# A Nanobody Against a PilZ Domain-Containing Protein

The target is a PilZ domain-containing protein from Chloroflexota; the sequence shown may be one domain of it.

Target sequence: MIQSERREMPRRDIVYQISYECFNARGEKVDVGTARTVNISGRGALIEMSRGVDLDASLILWIQGPFHMVLVKGAVVHSRLANDGSFHVGVRLMDIIEGTWEIWERIAQTRLEEERP

Starting nanobody (VHH), with both chains numbered sequentially: QVQLVETGGGLVQTGGSLRLSCKASGRISRHYAMGWFRQAPGKERDFVAKIFLLGDYTTYADSVKGRFTISRDNASNMVYLLMNNLKPEDTAVYYCAALRPSGYGSNSPSSASYWGQGTQVTVSS

Predicted complex (target, then binder):
């Protein structure tokens, strides 16, 4: 059997520790917490959370990078239970509250080499 | 149908203060921001400040940071702009606006779905 080559690219997404506020469809704040990103793209992010969120929820995300911070609002587009029991929550970027589009794009395009020799 | 009505404009001396109010009637999505723009004669309509309806986060134009404060009262559907330490260059018609999510963090007038009629602020020397 040929082993899956899931690591053909030596780069991986940067994991950001984040703070979030979750709002329900009526705009009520229903959760506050911390989480981490699975990935960030130009149009949104995939977030690893300990709790699921409703598909009509909104998240406000505080992302503190080493040189810049952004505060963004995202619309939840999917939420699914991952193999490790965490929830992978997909959000579409709706607004940048603090920071700039250029900072968001830089974050979304930045990757790390795998750390191993 | 959304209507925005500004009040509180007027004539004030340099260094003075003024508070603008915007009453919103009708339904505005919680995903919007409410904001203020201003237009001096012969100039474009420029961003002043906005407040996001989810979480009450605020942003300001650099020219007004530290002098102006935007706030809102959800119970009364009011948005306020407190303007302190006014300068002659703050003279303009001030417009209340309801701003769609832009996806780019844009402070452009093109993000506004609704505008008020404007209120004149004149700062004398």
């Amino acid at each position: 059997m040929i082993q899956s080559e899931r690591r053909e690219m030596p780069r991986r997404d940067i994991v950001y520790q984040i703070s979030y506020e979750c709002f329900n469809a009526r705009g009520e704040k229903v959760d506050v917490g911390t989480a981490r990103t699975v990935n960030i793209s130009g149009r949104g992010a995939l977030i690893e959370m300990s709790r699921g969120v409703d598909l009509d929820a909104s998240l406000i995300l505080w992302i503190q990078g080493p040189f810049h911070m952004v505060l963004v609002k995202g619309a939840v587009v999917h939420s699914r239970l991952a193999n490790d029991g965490s929830f992978h929550v997909g959000v579409r970027l709706m607004d940048i509250i603090e920071g700039t589009w250029e900072i968001w794009e830089r974050i979304a395009q930045t990757r790390l080499e795998e750390e191993r020799p | 149908q959304v209507q925005l009505v500004e009040t509180g404009g007027g004539l004030v001396q340099t260094g003075g203060s003024l508070r603008l109010s915007c009453k919103a009637s009708g339904r505005i999505s919680r995903h919007y921001a409410m904001g203020w723009f201003r237009q001096a004669p012969g100039k474009e309509r420029d961003f002043v400040a906005k407040i996001f309806l989810l979480g009450d986060y605020t942003t300001y134009a650099d020219s007004v940071k530290g002098r102006f404060t935007i706030s809102r009262d959800n119970a009364s559907n009011m948005v306020y702009l407190l303007m302190n330490n006014l300068k002659p260059e703050d003279t303009a018609v001030y417009y209340c606006a309801a701003l769609r999510p832009s996806g780019y963090g844009s402070n452009s007038p093109s993000s506004a779905s609704y505008w008020g009629q404007g209120t004149q602020v004149t700062v004398s020397s």

The structures described here, and every verdict on whether a replacement strengthens, weakens or preserves binding, are computed predictions, not measurements.

## Trial 1: Tyr57 to Arg

The parent, meaning the best design so far, is here the starting nanobody. Its Tyr57, in CDR2, hydrogen-bonds to the target's Glu21 and lies against Ile60, Leu71 and Ile97, all on strands. The replacement puts arginine there.

It is predicted to be strongly deleterious, and the parent stays. The model finds no dependable placement for the variant, so its new contacts cannot be read. Arginine could in principle suit Glu21, but a charged, non-aromatic chain is probably a poor match for the three hydrophobic residues beside it.

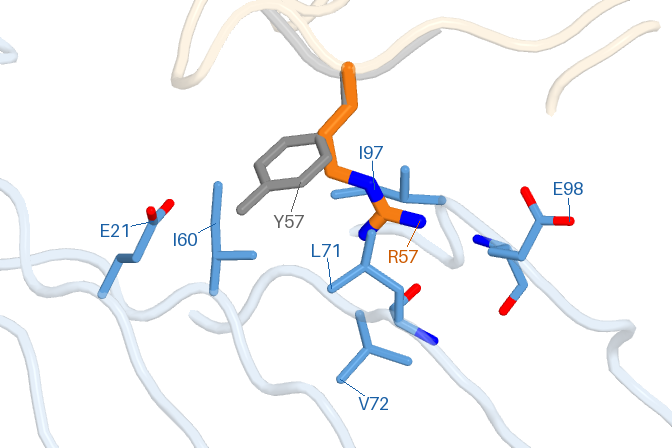
Tyr57 to Arg, laid onto the parent's pose: old side chain gray, new one orange, and the target's Glu21, Ile60, Leu71, Val72, Ile97 and Glu98 blue. These views use one predicted model apiece and draw its polar contacts as dashes; the discussion ignores those that don't recur across predictions.

## Trial 2: Tyr104 to Ser

Tyr104 belongs to CDR3 and rests against Trp101, a helical residue of the target. Serine keeps a hydroxyl group but gives up the aromatic ring.

The replacement is predicted to be neutral, ranking about level with the parent, which is retained. Ser104 still touches Trp101 in the model. The likely inference is that this contact does not depend on a large aromatic partner.

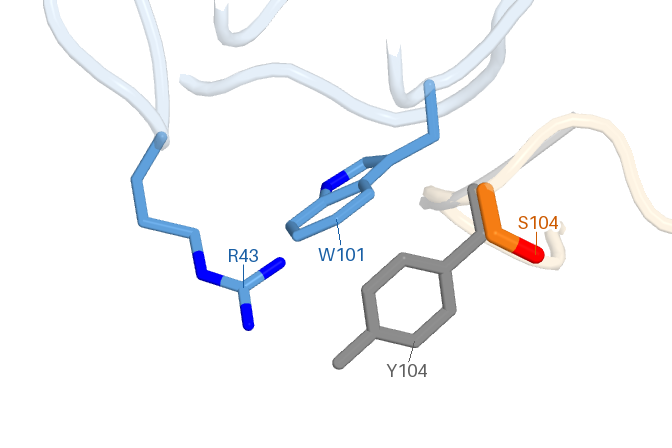
Tyr104 to Ser, with the target's Arg43 and Trp101.

## Trial 3: Gly55 to Ala

Gly55, in CDR2, only grazes the target's Phe23. Alanine adds a single methyl group.

By the score, the variant is far inferior, and the parent is unchanged. No reliable pose emerges, and the slight contact with Phe23 does not explain so large an effect. One possibility is that the loop needs glycine's small size or its backbone freedom at this point.

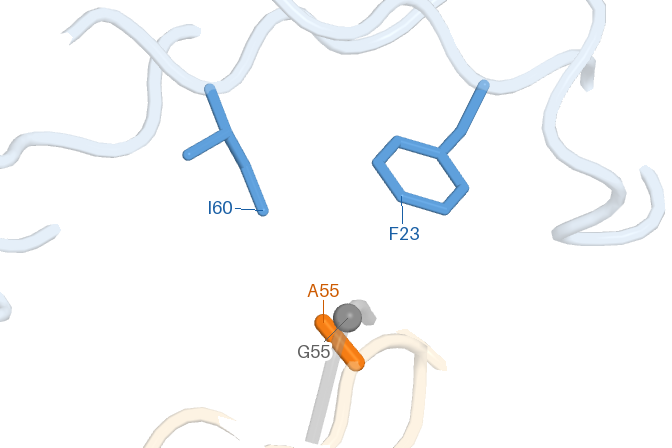
Gly55 to Ala, laid onto the parent's pose, with the target's Phe23 and Ile60.

## Trial 4: Thr59 to Arg

Thr59 lies in CDR2, where it makes only marginal contact with the target's Ile97. The replacement exchanges a short polar side chain for a long, positively charged one.

This variant ranks higher than its predecessor and becomes the new parent. Arg59 is modelled with a hydrogen bond from its side chain to the backbone of Ile97 and a salt bridge with Glu98. Opposite charges probably account for much of the predicted gain, since threonine could not pair with Glu98 in this way.

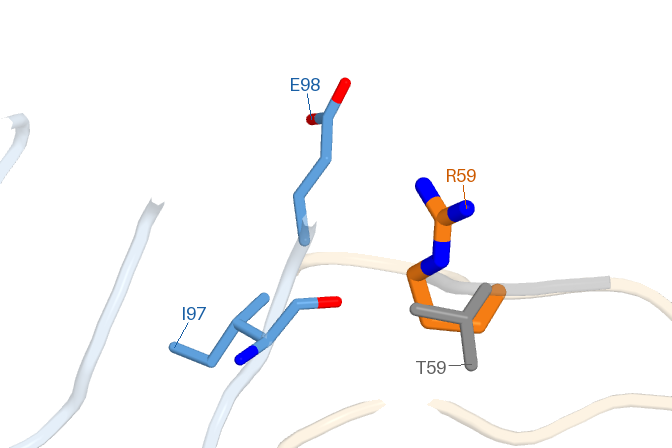
Thr59 to Arg, with the target's Ile97 and Glu98.

## Trial 5: Arg30 to Asp, Gly103 to Ser and Gly105 to Ser

Three replacements are made together. In CDR1, the side chain of Arg30 hydrogen-bonds to the backbone of the target's Asn24, Ala25 and Asp56 and also lies against Ala25. In CDR3, Gly103 shares a backbone-to-backbone hydrogen bond with Met94, while Gly105 sits at the fringe of Asp95 and Ile96.

The combination is predicted to destabilize the complex severely, so the parent with Arg59 stands. The model gives no trustworthy arrangement for any of the three new residues. Reversing the charge at position 30 may contribute, but nothing here separates its effect from those of the two serines.

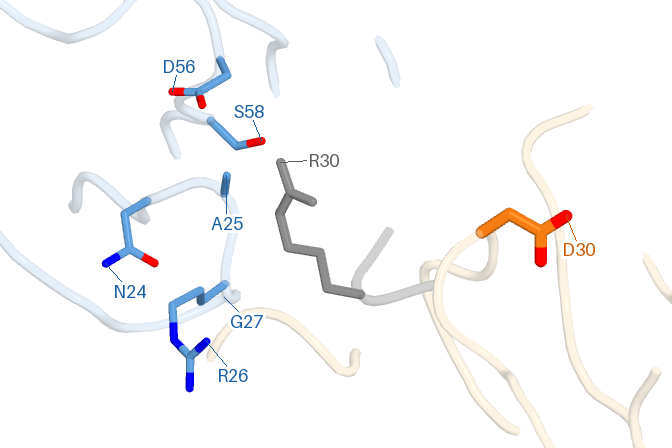
Arg30 to Asp, laid onto the parent's pose, with the target's Asn24, Ala25, Arg26, Gly27, Asp56 and Ser58.

## Trial 6: Phe52 to Tyr

Phe52 is a CDR2 residue that packs against the target's Asp95 and Ile97. Tyrosine has the same ring with a hydroxyl group added.

The variant ranks far lower, and the parent is kept. Tyr52 nevertheless touches the same two residues, so the contacts do not explain the drop. The added hydroxyl has no modelled hydrogen bond, which may leave a polar group poorly satisfied.

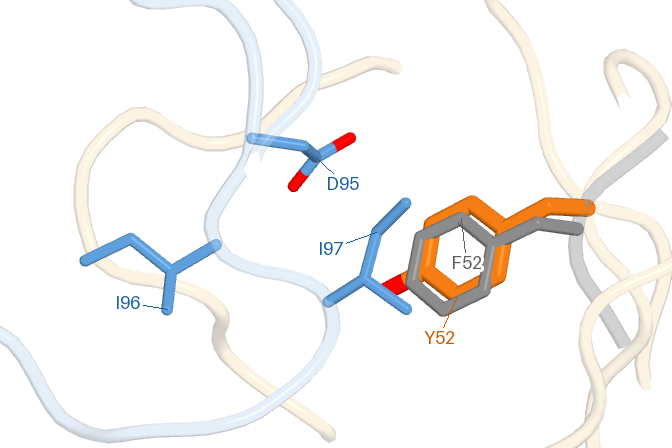
Phe52 to Tyr, with the target's Asp95, Ile96 and Ile97.

## Trial 7: Leu54 to Arg

In the parent, Leu54 of CDR2 lies against the target's Phe23 and Gly27. The replacement exchanges this aliphatic side chain for a longer, charged one.

The change is predicted to be very harmful, and the parent remains in place. Arg54 has no well-defined position in the model. A positive charge is probably unwelcome where the parent offers a hydrophobic side chain to Phe23.

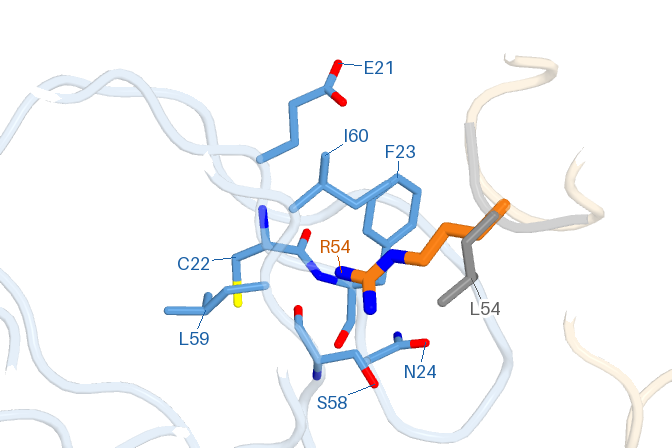
Leu54 to Arg, laid onto the parent's pose, with the target's Glu21, Cys22, Phe23, Asn24, Ser58, Leu59 and Ile60.

## Trial 8: Tyr104 to Phe

Position 104 is revisited. The parent still has Tyr104 against the target's Trp101, and phenylalanine differs from it only by lacking the hydroxyl.

The replacement is predicted to be strongly deleterious; the parent carries on. Its pose is too uncertain to interpret. No hydrogen bond was modelled for the tyrosine hydroxyl, so the contacts leave the result unexplained. Together with the neutral serine, however, it suggests that polarity matters more here than an aromatic ring.

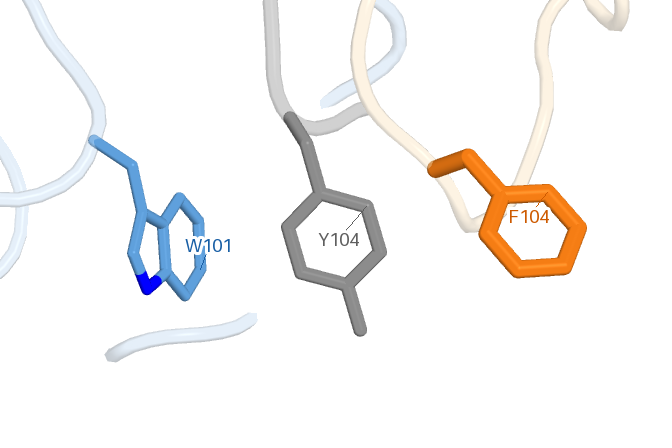
Tyr104 to Phe, laid onto the parent's pose, with the target's Trp101.

## Trial 9: Leu54 to Thr, Arg59 to Trp and Gly103 to Ala

This trial combines two CDR2 replacements with one in CDR3. Leu54 touches the target's Phe23 and Gly27; Arg59 hydrogen-bonds to the backbone of Ile97 and forms a salt bridge with Glu98; Gly103 exchanges a backbone hydrogen bond with Met94.

Judged by the score, the triple variant is much inferior, and the parent is not displaced. The model cannot place the new residues with assurance. Tryptophan cannot replace arginine's charge opposite Glu98, a plausible part of the loss, though the three effects remain entangled.

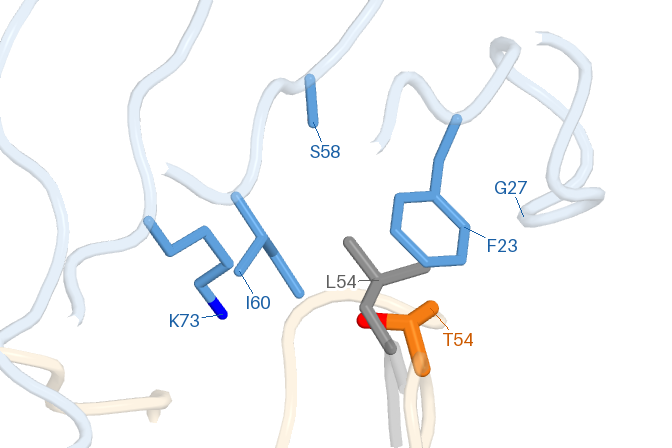
Leu54 to Thr, laid onto the parent's pose, with the target's Phe23, Gly27, Ser58, Ile60 and Lys73.

## Trial 10: Gly105 to Trp

Gly105, in CDR3, comes just within reach of the target's Asp95 and Ile96. Here the smallest residue gives way to the largest.

A severe destabilization of the complex is predicted, and the parent is retained. The variant's contacts are too uncertain to describe. The simplest inference is one of size: the indole probably needs more room than this close-fitting stretch of CDR3 provides.

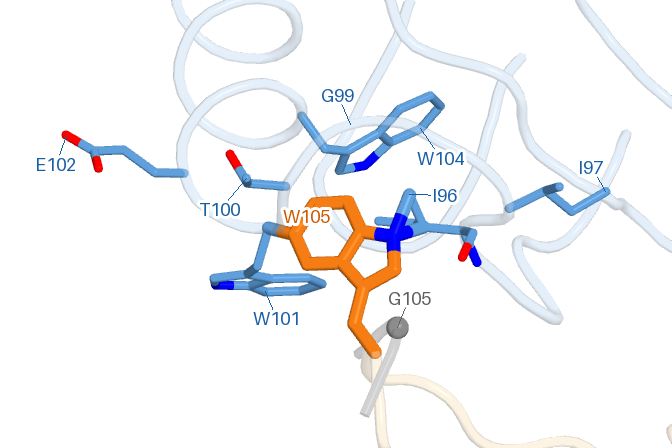
Gly105 to Trp, with the target's Ile96, Ile97, Gly99, Thr100, Trp101, Glu102 and Trp104.

## Trial 11: Pro101 to Ser, Ser102 to Ile and Gly105 to Tyr

All three replacements fall in CDR3. Pro101 packs against the target's Met94 and Asp95, the side chain of Ser102 hydrogen-bonds to Asp95, and Gly105 skims Asp95 and Ile96.

The set ranks far below the parent, which continues unchanged. Once more, no arrangement is predicted with conviction. Isoleucine's side chain cannot hydrogen-bond to Asp95 as serine's does, which may matter, but the trial cannot divide the blame among its three replacements.

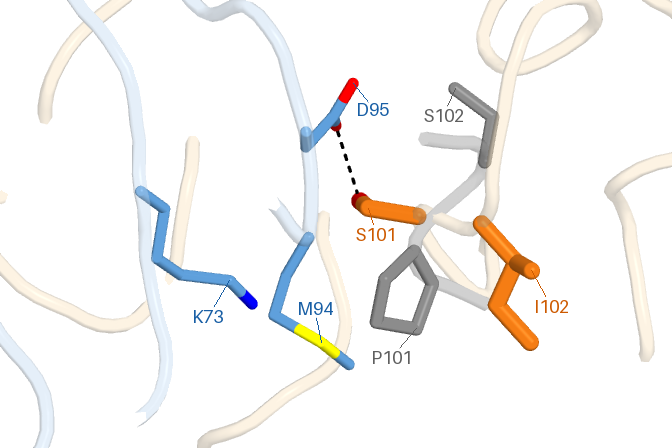
Pro101 to Ser and Ser102 to Ile, with the target's Lys73, Met94 and Asp95.

## Trial 12: Gly55 to Asn

Gly55 still makes no more than a glancing contact with the target's Phe23. Asparagine brings a polar side chain larger than alanine's.

The replacement is predicted to be highly deleterious, and the parent holds its place. As with alanine, the model does not settle on a dependable pose. Two side chains of different polarity meet the same result, which fits the idea that position 55 needs glycine itself.

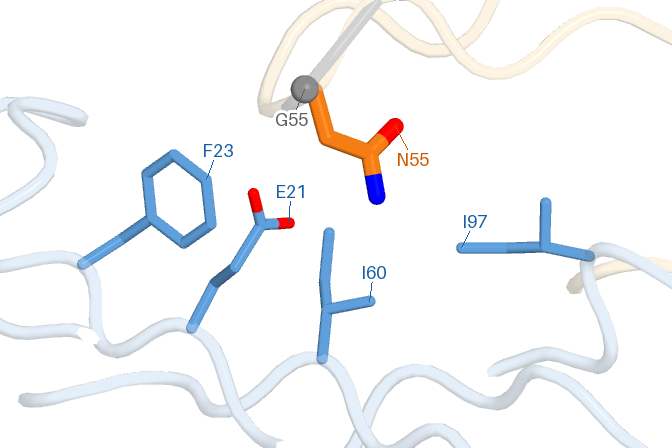
Gly55 to Asn, laid onto the parent's pose, with the target's Glu21, Phe23, Ile60 and Ile97.

## Trial 13: Phe52 to Trp

Phe52 packs against the target's Asp95 and Ile97, as before. Tryptophan enlarges the aromatic surface and carries a ring nitrogen able to hydrogen-bond.

The variant is superior by the score and becomes the parent, now carrying Trp52 and Arg59. Trp52 keeps both earlier contacts and gains a hydrogen bond to Asp95, while Arg59 adds one to the backbone of Ile96. The likely advantage is an aromatic side chain whose polar group has a partner, which the hydroxyl of Tyr52 lacked in the model.

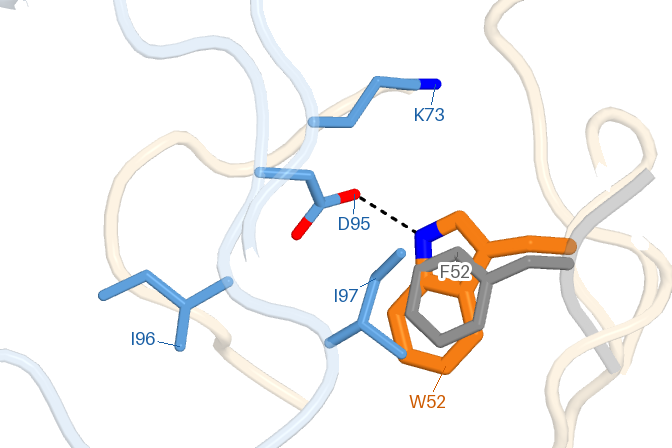
Phe52 to Trp, with the target's Lys73, Asp95, Ile96 and Ile97.

## Trial 14: Tyr104 to Leu

Tyr104 continues to lie against the target's Trp101. Leucine is smaller and wholly nonpolar.

It is predicted to be deleterious, and the parent is preserved. Leu104 stays on Trp101 and also reaches Leu93, so an extra hydrophobic contact brings no predicted benefit. Like phenylalanine, leucine lacks a polar group, and that shared trait is the likeliest reason for its lower rank.

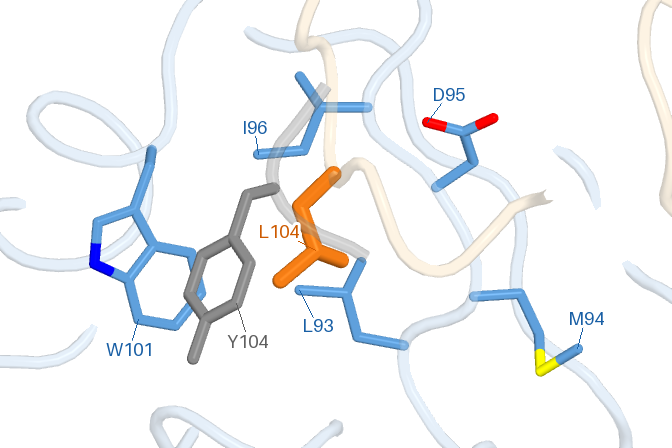
Tyr104 to Leu, with the target's Leu93, Met94, Asp95, Ile96 and Trp101.

## Trial 15: Leu54 to Ile

Leu54 touches the target's Phe23 and Gly27. Isoleucine has the same atoms, branched differently.

The replacement is predicted to be harmless, ranking about equal to the parent, and it is not carried forward. Ile54 keeps Phe23 and trades Gly27 for Lys73. Similar size and hydrophobic character probably explain the even result.

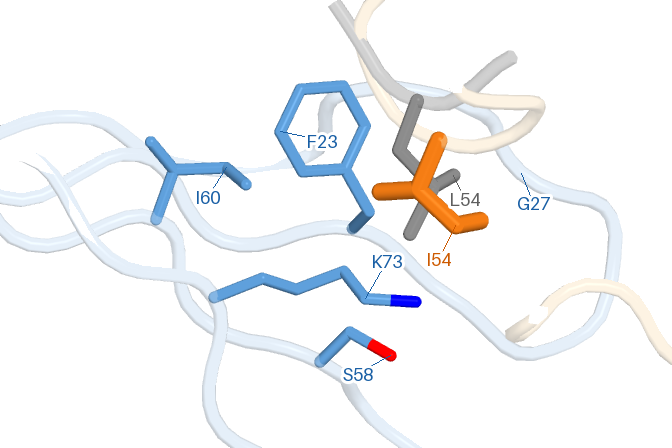
Leu54 to Ile, with the target's Phe23, Gly27, Ser58, Ile60 and Lys73.

## Trial 16: Arg30 to Ile, Leu54 to Ile and Tyr104 to Asn

One replacement falls in each CDR. Arg30 lies against the target's Ala25 and hydrogen-bonds to the backbone of Asn24, Ala25 and Asp56; Leu54 touches Phe23 and Gly27; Tyr104 rests on Trp101.

Together they are predicted to be beneficial, and all three enter the new parent. Ile30 keeps only the contact with Ala25, Ile54 meets Phe23, Ile60 and Lys73, and Asn104 stays on Trp101. Isoleucine at 54 was neutral alone, so the gain probably arises elsewhere or from the combination; the trial does not show which.

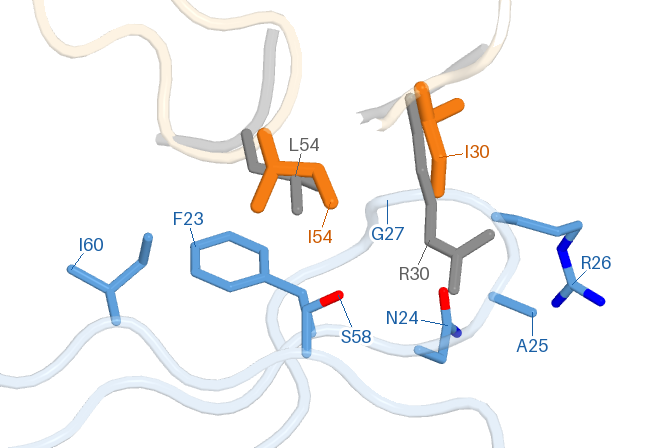
Arg30 to Ile and Leu54 to Ile, with the target's Phe23, Asn24, Ala25, Arg26, Gly27, Ser58 and Ile60.

## Trial 17: Gly55 to Tyr, Arg59 to Val and Pro101 to Met

In the current parent, Gly55 brushes the target's Phe23, the side chain of Arg59 hydrogen-bonds to the backbone of Ile96 and Ile97, and Pro101 packs against Met94. All three are replaced at once.

The variant ranks lower, and the parent is kept. The binder also sits differently on the target. Tyr55 hydrogen-bonds to the backbone of Trp62 and packs on Trp62, Gln64 and Met69; Met101 reaches Ile60, Trp62 and Ile97; Val59 scarcely meets Glu98. Valine cannot reproduce arginine's side-chain hydrogen bonds, but the shifted pose prevents assigning the loss to any one replacement.

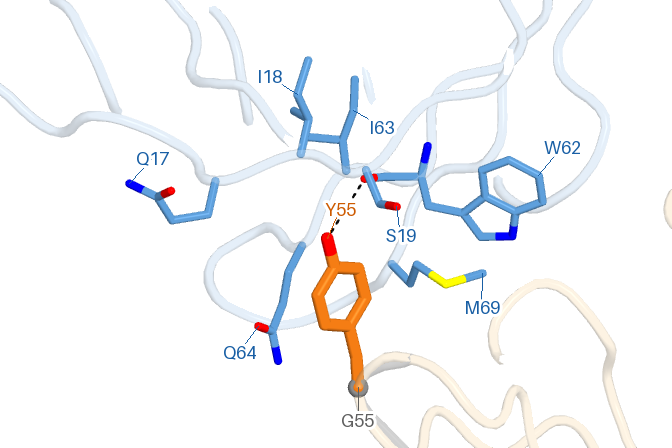
Gly55 to Tyr, with the old binder laid onto the new pose and the target's Gln17, Ile18, Ser19, Trp62, Ile63, Gln64 and Met69.

## The best design

The parent from Trial 16 is the overall best. It differs from the start by Arg30 to Ile, Phe52 to Trp, Leu54 to Ile, Thr59 to Arg and Tyr104 to Asn. It ranks far higher than the starting nanobody, though its modelled interface earns only moderate confidence.

Best design: QVQLVETGGGLVQTGGSLRLSCKASGRISIHYAMGWFRQAPGKERDFVAKIWLIGDYTRYADSVKGRFTISRDNASNMVYLLMNNLKPEDTAVYYCAALRPSGNGSNSPSSASYWGQGTQVTVSS

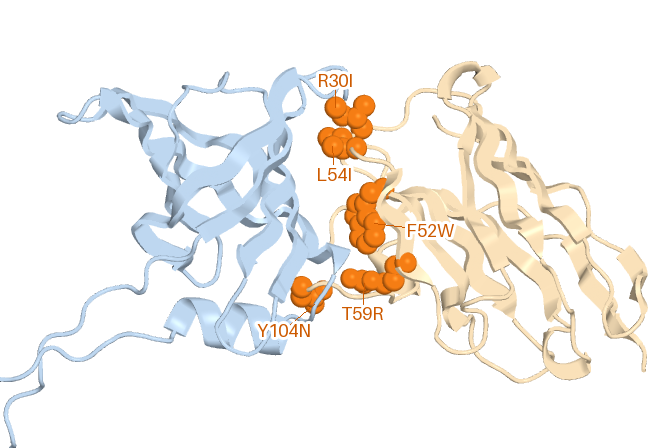
The whole final complex, target pale blue and binder pale orange, with the side chains that differ from the start shown as orange spheres.

## What this target wants from a binder

The predictions favor a CDR2 that meets the target's strands with a specific mix of side chains. Position 52 favors tryptophan, which packs on Asp95 and Ile97 and hydrogen-bonds to Asp95; tyrosine's poor rank shows that an aromatic ring alone is not enough. Tyrosine suits position 57, joining Glu21 to a hydrophobic patch, whereas arginine does not. Position 54 favors leucine or isoleucine near Phe23 and disfavors arginine. At 59, arginine is preferred to threonine: its side chain bonds to the backbone of Ile96 and Ile97, although the early salt bridge with Glu98 is absent from the final contacts.

Position 104, beside Trp101, favors polar residues. Serine matches tyrosine and asparagine belongs to the best design, while phenylalanine and leucine rank lower. At position 30, arginine's hydrogen bonds appear dispensable, since isoleucine is accepted within a favorable set, but its own effect is unknown.

Glycine is best left alone at 55, where alanine and asparagine each rank far lower, and tryptophan should be avoided at 105. Pro101, Ser102 and Gly103 contact Met94 and Asp95 and are prudent to keep. They were replaced only in groups, so their individual importance remains unproven.